# Lecture Notes: A Nanobody on a DUF4325 Domain

## The starting design and how it sits

The target is a DUF4325 domain-containing protein from the Terrabacteria group. The binder is a nanobody, a single antibody domain that reaches its target mainly through three loops, CDR1, CDR2 and CDR3. Every structure and binding effect below is computed, and none has been measured at the bench.

Target sequence: MSNNEIKINIYNEVGGSAAVSDTDGQKVFEKINKALKAGNSVLLDFVNIDMVISAFLNTAVGQLYKENYSVEFLRSNVKTTNMKKDDWDILATVLKRAKEYYQNPEYREKLDEALKEELDNG

Starting nanobody: QVQLQESGGGLVQPGGSLRLSCAASGRIYEIIEASWFRQAPGKEREFVATANWGTGRTFYADSVQGRFTVSRDNAKNTVYLQMNSLKPEDTAVYYCAIDLPFSPSGEFIYWGQGTQVTVSS

Computed backbone of the complex, before any changes:
């Protein structure tokens, strides 16, 4: 059956206890995306991870909000386990920002217009 | 207009010290998390150091532990990397990366242009 839960062990993917590289984040993102495209769900396991930075999480998980997935689909199909509270708080912020930016076209258009006006008026 | 500008690089002898700065121009919210990376010719970019002032946690690559320190000056919207006891293997282009978790732009990680550090005997 193609509807399995794929467990991704972050320690194995980053090669140690620190998820501090956007390059490692990209590798994890690609594994998540591949699993989702194959009809599977994903469990990200943070066992033995002592440090996470937002660059890693934004690349690994926040990037999914650029893809053609609904918010509901991602909530149901990408889960985490064994995250420390501080790291979970960082992830929650990353996900909130990604959702707000990529899933709210009116908000994104207003921001893009403001940036364009600043550049043109320079 | 968020742009990061690293400075403070240069040529230094082994055992020397340098202090890199990473200053953001334009409208800036408080810097909560900042990280430093480096890339030597022909190698992948590697993590050097990070600090999160919201959680109070810092983390350093094994190769720099005890020699490098990350700090900030909120009044200047500037992050620093103090590098002591420099070795030839520290030679690289150093990049800062700042996370702006309250930014409305959706660009969550801002990278600098890099500053060259050369440690030669």
């Amino acid at each position: 059956m193609s509807n399995n839960e794929i467990k991704i062990n972050i320690y194995n993917e980053v090669g140690g206890s620190a998820a501090v590289s956007d390059t490692d984040g990209q590798k994890v993102f690609e594994k998540i995306n591949k699993a989702l495209k194959a009809g599977n769900s994903v469990l990200l396991d943070f066992v033995n991870i002592d440090m996470v930075i937002s660059a890693f999480l934004n690349t690994a998980v926040g990037q999914l909000y650029k893809e053609n997935y609904s918010v509901e689909f991602l909530r149901s199909n990408v889960k985490t386990t064994n995250m420390k509270k501080d790291d979970w708080d960082i992830l929650a912020t990353v996900l909130k920002r990604a959702k707000e930016y990529y899933q709210n076209p009116e908000y994104r258009e207003k921001l893009d217009e403001a940036l364009k006006e600043e550049l043109d008026n320079g | 207009q968020v742009q990061l500008q690293e400075s403070g690089g240069g040529l230094v002898q082994p055992g020397g010290s340098l202090r890199l700065s990473c200053a953001a121009s334009g409208r800036i919210y408080e810097i909560i998390e900042a990280s430093w990376f480096r890339q030597a010719p022909g190698k992948e970019r590697e993590f050097v150091a990070t600090a999160n002032w919201g959680t109070g946690r810092t983390f350093y690559a094994d190769s720099v532990q005890g020699r490098f320190t990350v700090s900030r000056d909120n009044a200047k919207n500037t992050v620093y990397l103090q590098m002591n006891s420099l070795k030839p293997e520290d030679t690289a282009v150093y990049y800062c990366a700042i996370d702006l978790p309250f930014s409305p732009s959706g660009e969550f990680i801002y990278w600098g242009q890099g500053t060259q550090v050369t440690v030669s005997s």

Residues are numbered sequentially along each chain, so the nanobody numbers follow no antibody scheme.

The starting design sits on a target surface with a greasy strip (V20, M51, I53), a polar serine (S54), and charged residues on either side. From CDR1, binder E33 hydrogen-bonds to target S54. From CDR2, T50 packs on target I53, F59 on M51, and R57 forms a salt bridge with D87. From CDR3, D99 hydrogen-bonds to target S54 and pairs with R97, while F108 and I109 pack on R97 and A55. Framework residues join in: binder R45 pairs with target D22, and F47 rests on V20. This design is the first reference, and each round is compared with the best design so far.

## The I53–S54 patch and the CDR3 loop

The first round makes one change in CDR2, T50L. The variant is predicted to bind far more weakly, so the reference stays. In the reference, T50 packs on target I53. With leucine, the model settles on no reliable arrangement, so the new contacts cannot be read. Leucine is greasy, as I53 is, but it is also bulkier than threonine, and the likely problem is room.

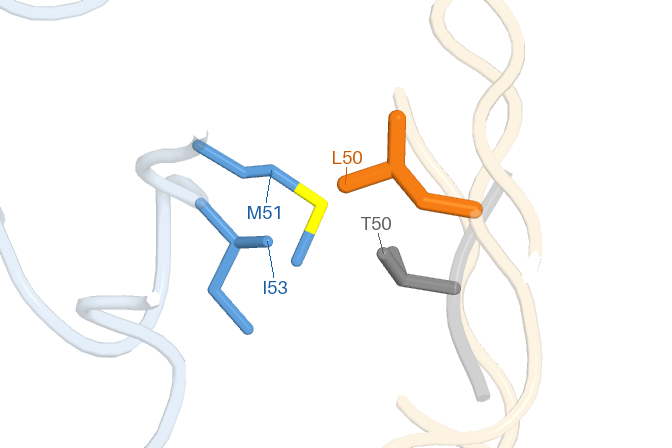
T50L beside target residues M51 and I53, with the old side chain gray, the new one orange and the target blue. Each close-up shows one of several predicted models, with close polar atoms joined by dashes; some don't hold up in repeat predictions, and the text doesn't count them.

The next round changes two CDR3 residues together, L100S + G106D. Predicted binding is reduced, and the reference is kept. Before the changes, L100 only grazes target R97, and G106 lightly meets Y101 and Y102. The modelled pose of the variant is too uncertain to interpret, and the pair leaves open which change does the harm. Aspartate does bring both bulk and charge to a spot where glycine has no side chain.

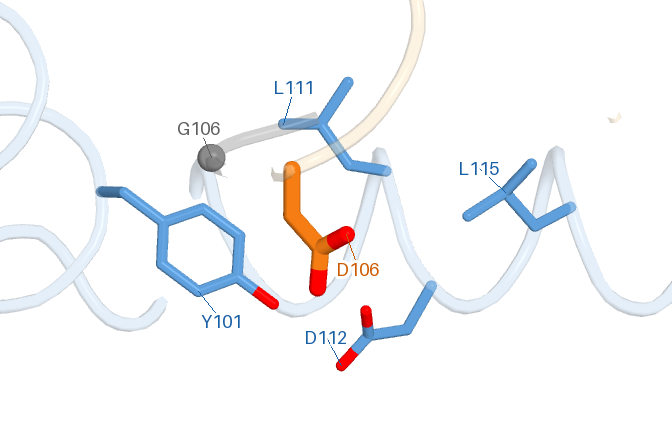
G106D, with the variant laid onto the earlier design's pose, near target residues Y101, L111, D112 and L115.

Now CDR1 and CDR3 change at once, E33I + P104L. This variant is predicted to bind more weakly, and the reference does not move. The new L104 packs on target L115, and binder F108 picks up Y102. Against that, I33 packs on target S54 and T93 but gives up both of E33's hydrogen bonds to S54. A greasy side chain cannot replace those bonds, which probably outweighs the added packing.

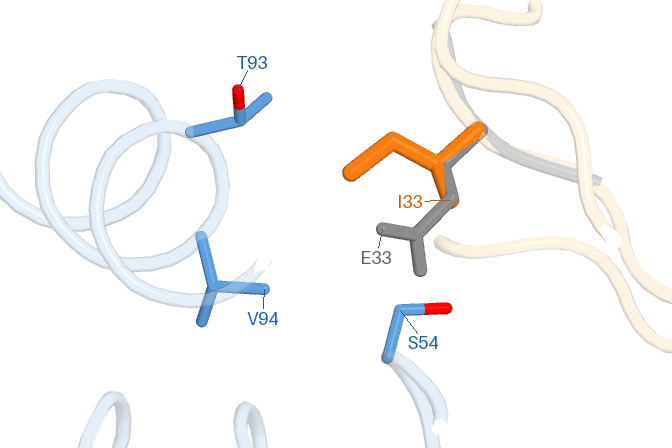
E33I, with the old binder laid onto the new pose, near target residues S54, T93 and V94.

A single CDR3 change follows, G106S. Predicted binding is essentially unchanged, and the reference is retained. Glycine touches target Y101 and Y102 only lightly, and serine makes no lasting contact at all. A small polar side chain seems to be tolerated here without adding anything.

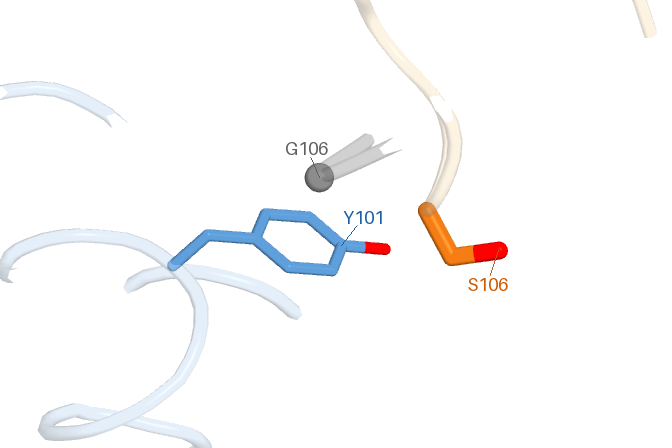
G106S, with the old binder laid onto the new pose, near target residue Y101.

## The acidic edge and the R97 side

Two CDR2 residues change in this round, T55Y + R57K. The variant is predicted to bind far more weakly, and the reference stands. In the reference, T55 packs on target D86, while R57 pairs with D87 and hydrogen-bonds to the backbone of D50. The model offers no trustworthy pose for the variant. Lysine keeps the positive charge, so loss of charge is not the explanation, and the pair does not show which change costs more.

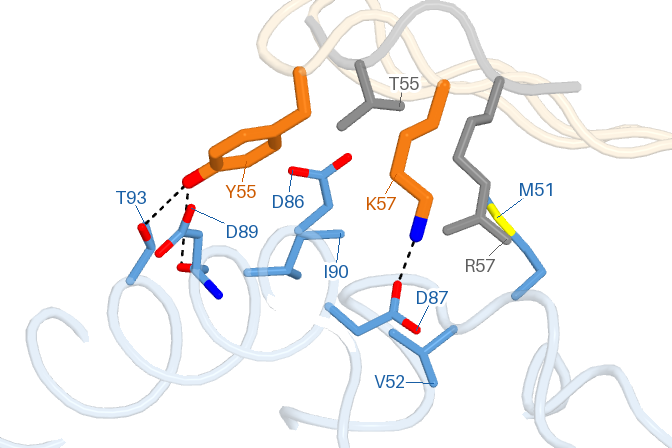
T55Y and R57K near target residues M51, V52, D86, D87, D89, I90 and T93.

CDR3 takes the next pair, P101L + F108Y. Predicted binding is greatly reduced, and the reference remains. Binder P101 merely brushes target R97, whereas F108 packs on it. The variant's placement is again unreliable, so the contacts give no explanation, and neither change can be blamed alone.

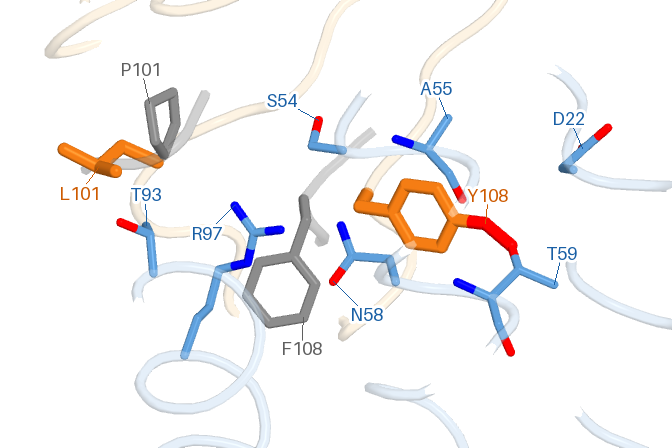
P101L and F108Y near target residues D22, S54, A55, N58, T59, T93 and R97.

## CDR1, CDR2 and the tip of CDR3

This round pairs a CDR1 change with a CDR2 change, I32Y + F59L. Predicted binding is improved, and the double variant becomes the new reference. I32 has no steady partner, while Y32 packs on target R97, a reasonable match between an aromatic ring and a positive charge. L59 touches target M51 and V52 more lightly than F59 packed on M51. The whole pose shifts too: F47 now packs on target I53, N52 on I90, and the backbone of L100 hydrogen-bonds to N58. The gain belongs to the pair.

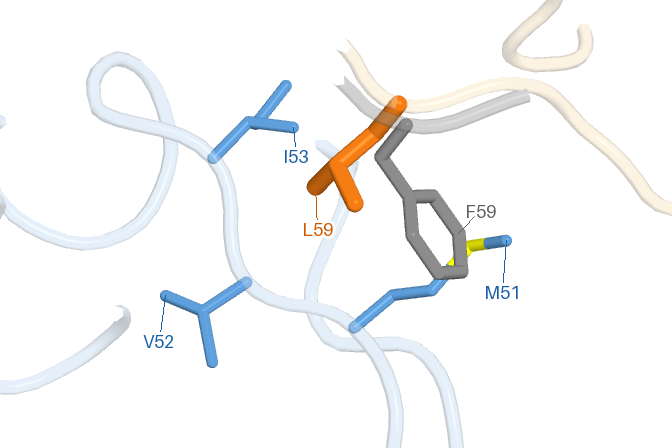
F59L, with the old binder laid onto the new pose, near target residues M51, V52 and I53.

CDR3 changes twice in the next round, F102E + I109H. The variant is predicted to bind more weakly, and the reference is kept. F102 packs on target Y101, L111 and L115, but E102 finds no steady contact, as might be expected when a charge replaces a greasy ring. H109 keeps target A55 and loses D22. The pose moves as well, and CDR2 loses its packing on I90, so the blame cannot be divided.

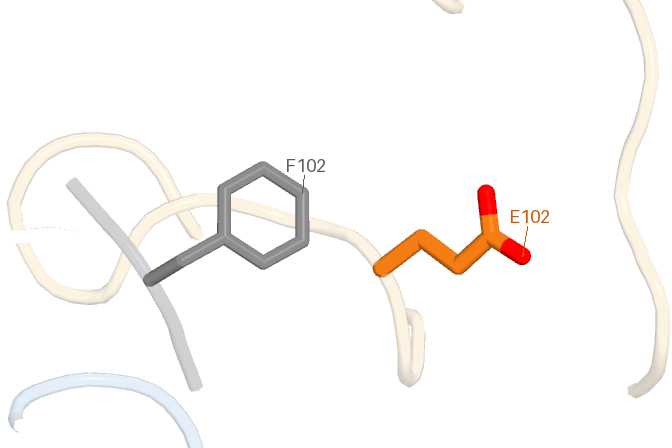
F102E, with the old binder laid onto the new pose and no target residue close enough to be drawn.

Next come one CDR2 and one CDR3 change, R57S + S103Y. Predicted binding drops sharply, and the reference holds. R57 pairs with target D87, packs on I90 and hydrogen-bonds to the backbone of V52, while S103 just skims K66 and Y102. No dependable pose emerges for the variant. Serine is too short and uncharged to replace the arginine, a likely part of the loss, though S103Y may contribute.

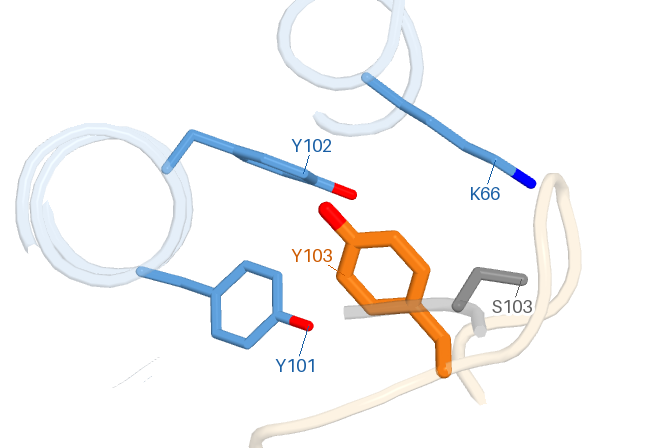
S103Y, with the variant laid onto the earlier design's pose, near target residues K66, Y101 and Y102.

## The aromatic at 32 and the CDR2 arginine

CDR1 and CDR2 change together here, Y32F + T55Q. The variant is predicted to bind far more weakly, and the reference is unchanged. F32 packs on target T93 instead of R97, while Q55 still packs on D89 and I90. The pose shifts, N52 leaves I90, and D99 no longer packs on S54 and A55. Some CDR3 contacts are gained, so the contact list alone does not account for so large a drop.

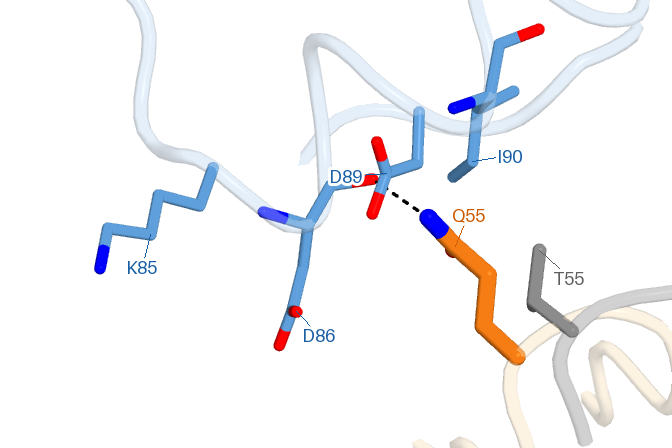
T55Q near target residues K85, D86, D89 and I90.

One CDR2 change is tested by itself, R57K. Predicted binding is again far weaker, and the reference stays in place. The positive charge survives, yet K57 hardly reaches target D87, and the contacts of R57 with V52 and I90 are gone. N52 and T55 also lose I90. Arginine's larger, flatter charged group probably does here what lysine cannot.

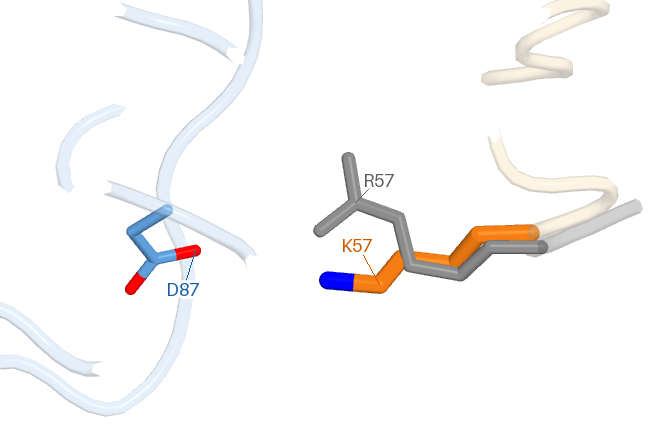
R57K, with the old binder laid onto the new pose, near target residue D87.

CDR3 then receives D99H + F102V. The variant is predicted to bind more weakly, and the reference carries on. H99 still hydrogen-bonds to target S54, but the salt bridge with R97 disappears. V102 only lightly meets target Y101 and L115, where F102 packed firmly. Losing a negative charge opposite R97 and shrinking a greasy side chain are both plausible costs, and the round does not separate them.

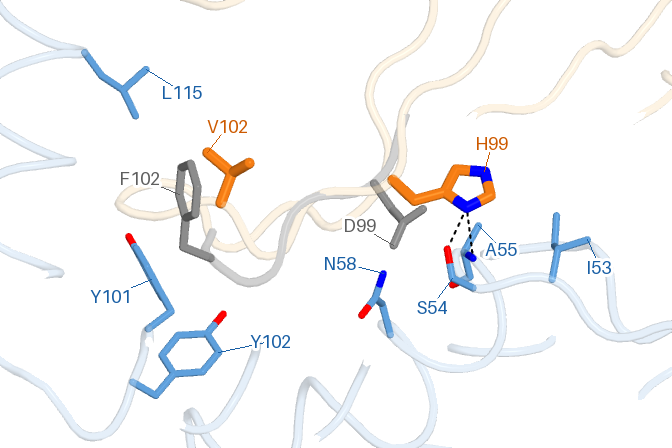
D99H and F102V near target residues I53, S54, A55, N58, Y101, Y102 and L115.

## Around R97, from CDR1 and CDR3

The next pair is Y32I + P101L. Predicted binding is greatly reduced, and the reference survives. Both Y32 and P101 pack on target R97 beforehand, and both replacements barely meet it. Isoleucine lacks the aromatic ring that can lie against a positive charge, a possible reason for part of the loss.

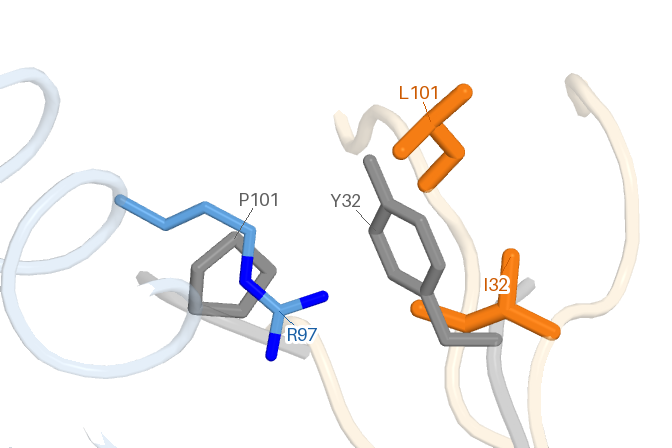
Y32I and P101L, with the old binder laid onto the new pose, near target residue R97.

P101L is now tried alone. Predicted binding is improved, and the variant becomes the reference. L101 itself has only light contact with target T93 and R97, so the benefit seems to be indirect. The pose shifts: Y32 trades its packing on R97 for a hydrogen bond to T93, F108 packs on R97, and the backbone of G106 hydrogen-bonds to Y102. Some packing by F47 and T55 is lost. Set beside the previous round, this result points to Y32I as the harmful member of that pair.

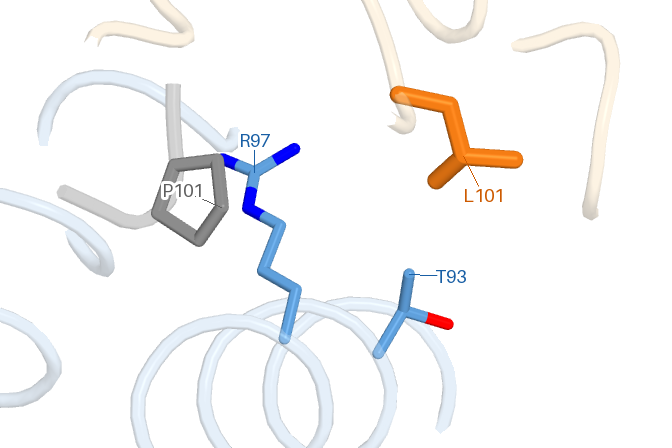
P101L, with the old binder laid onto the new pose, near target residues T93 and R97.

## The centre and the CDR2 rim

The centre of the interface changes with S35H + D99E. The variant is predicted to bind far more weakly, and the reference stays. S35, in CDR1, only brushes target I53, while D99 holds S54 and R97. The model finds no convincing pose. Glutamate keeps the negative charge, so charge alone does not explain the result; both new side chains are larger, and crowding is a fair suspicion.

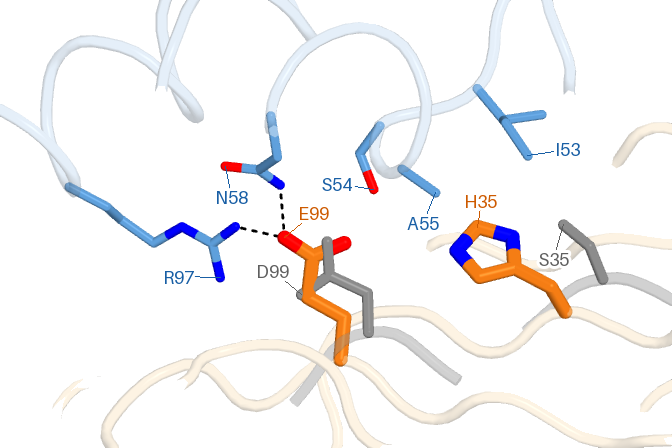
S35H and D99E near target residues I53, S54, A55, N58 and R97.

CDR2 and CDR3 change together in T55V + L100D. The variant is predicted to bind more tightly and becomes the reference. V55 packs on target D86 and I90, which T55 only grazed, and valine's greasier surface plausibly suits I90. D100 touches R97 as lightly as L100 did. Its share of the gain remains unknown.

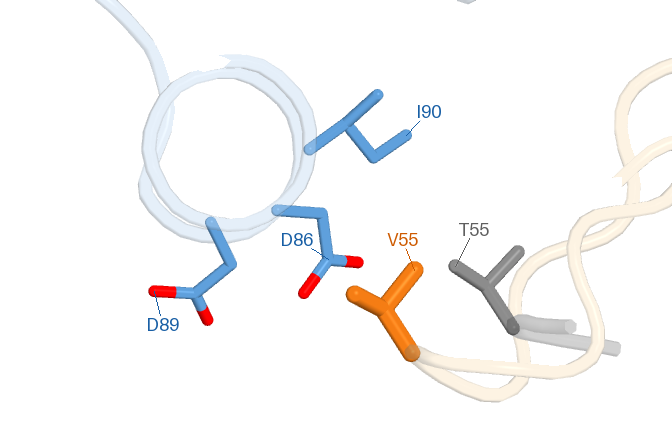
T55V near target residues D86, D89 and I90.

S35R is made alone. Predicted binding falls steeply, and the reference is unchanged. Serine sits lightly by target I53, and with arginine no confident placement is found. A long, charged side chain is probably a poor fit for this central spot beside a greasy residue.

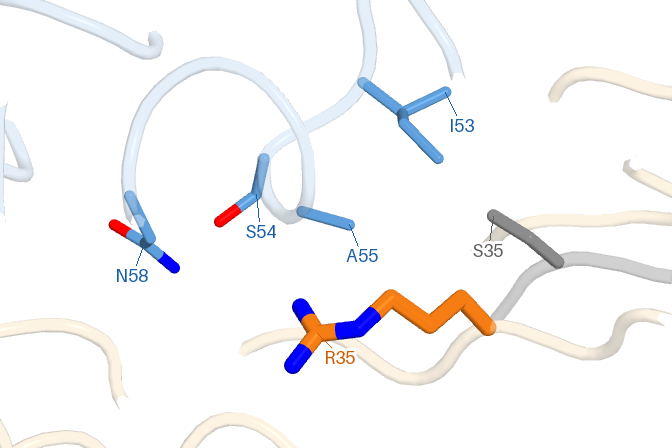
S35R near target residues I53, S54, A55 and N58.

The best design overall is therefore the last reference, which carries I32Y, T55V, F59L, L100D and P101L. It is predicted to bind far more tightly than the starting design, with a confidently modelled interface.

Final nanobody: QVQLQESGGGLVQPGGSLRLSCAASGRIYEIYEASWFRQAPGKEREFVATANWGVGRTLYADSVQGRFTVSRDNAKNTVYLQMNSLKPEDTAVYYCAIDDLFSPSGEFIYWGQGTQVTVSS

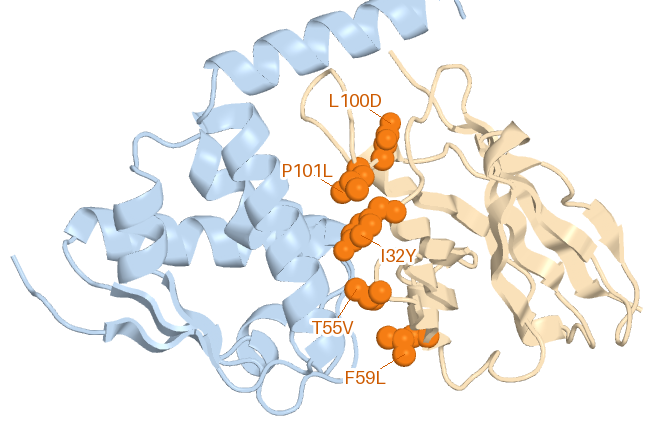
The whole final complex, with the target pale blue, the binder pale orange, and the side chains that differ from the start shown as orange spheres.

## What this target wants from a binder

The predictions favor a small, polar centre. Binder T50 and S35 sit by target I53, and enlarging either one alone costs a great deal. Beside them, E33 and D99 hydrogen-bond to target S54, and D99 also pairs with R97. Keeping both acids is the safer choice, although each was changed only alongside another residue.

On the CDR2 side, position 57 wants arginine specifically, to pair with target D87: lysine alone is predicted to be much worse. Position 55 appears to suit a compact, greasy side chain against I90, though valine was tested only together with L100D.

Tyrosine looks best at position 32, near target T93 and R97, since phenylalanine and isoleucine both appear in much weaker pairs. Leucine at 101 helps once Y32 and L59 are in place, apparently through the pose more than through its own contacts. In CDR3, a large greasy residue at 102 seems useful against target Y101 and L115, while position 106 accepts serine but gains nothing from it.

What to avoid, then, is bulk at the centre, a swap that keeps R57's charge but loses its shape, and greasy replacements for the acids that hold S54.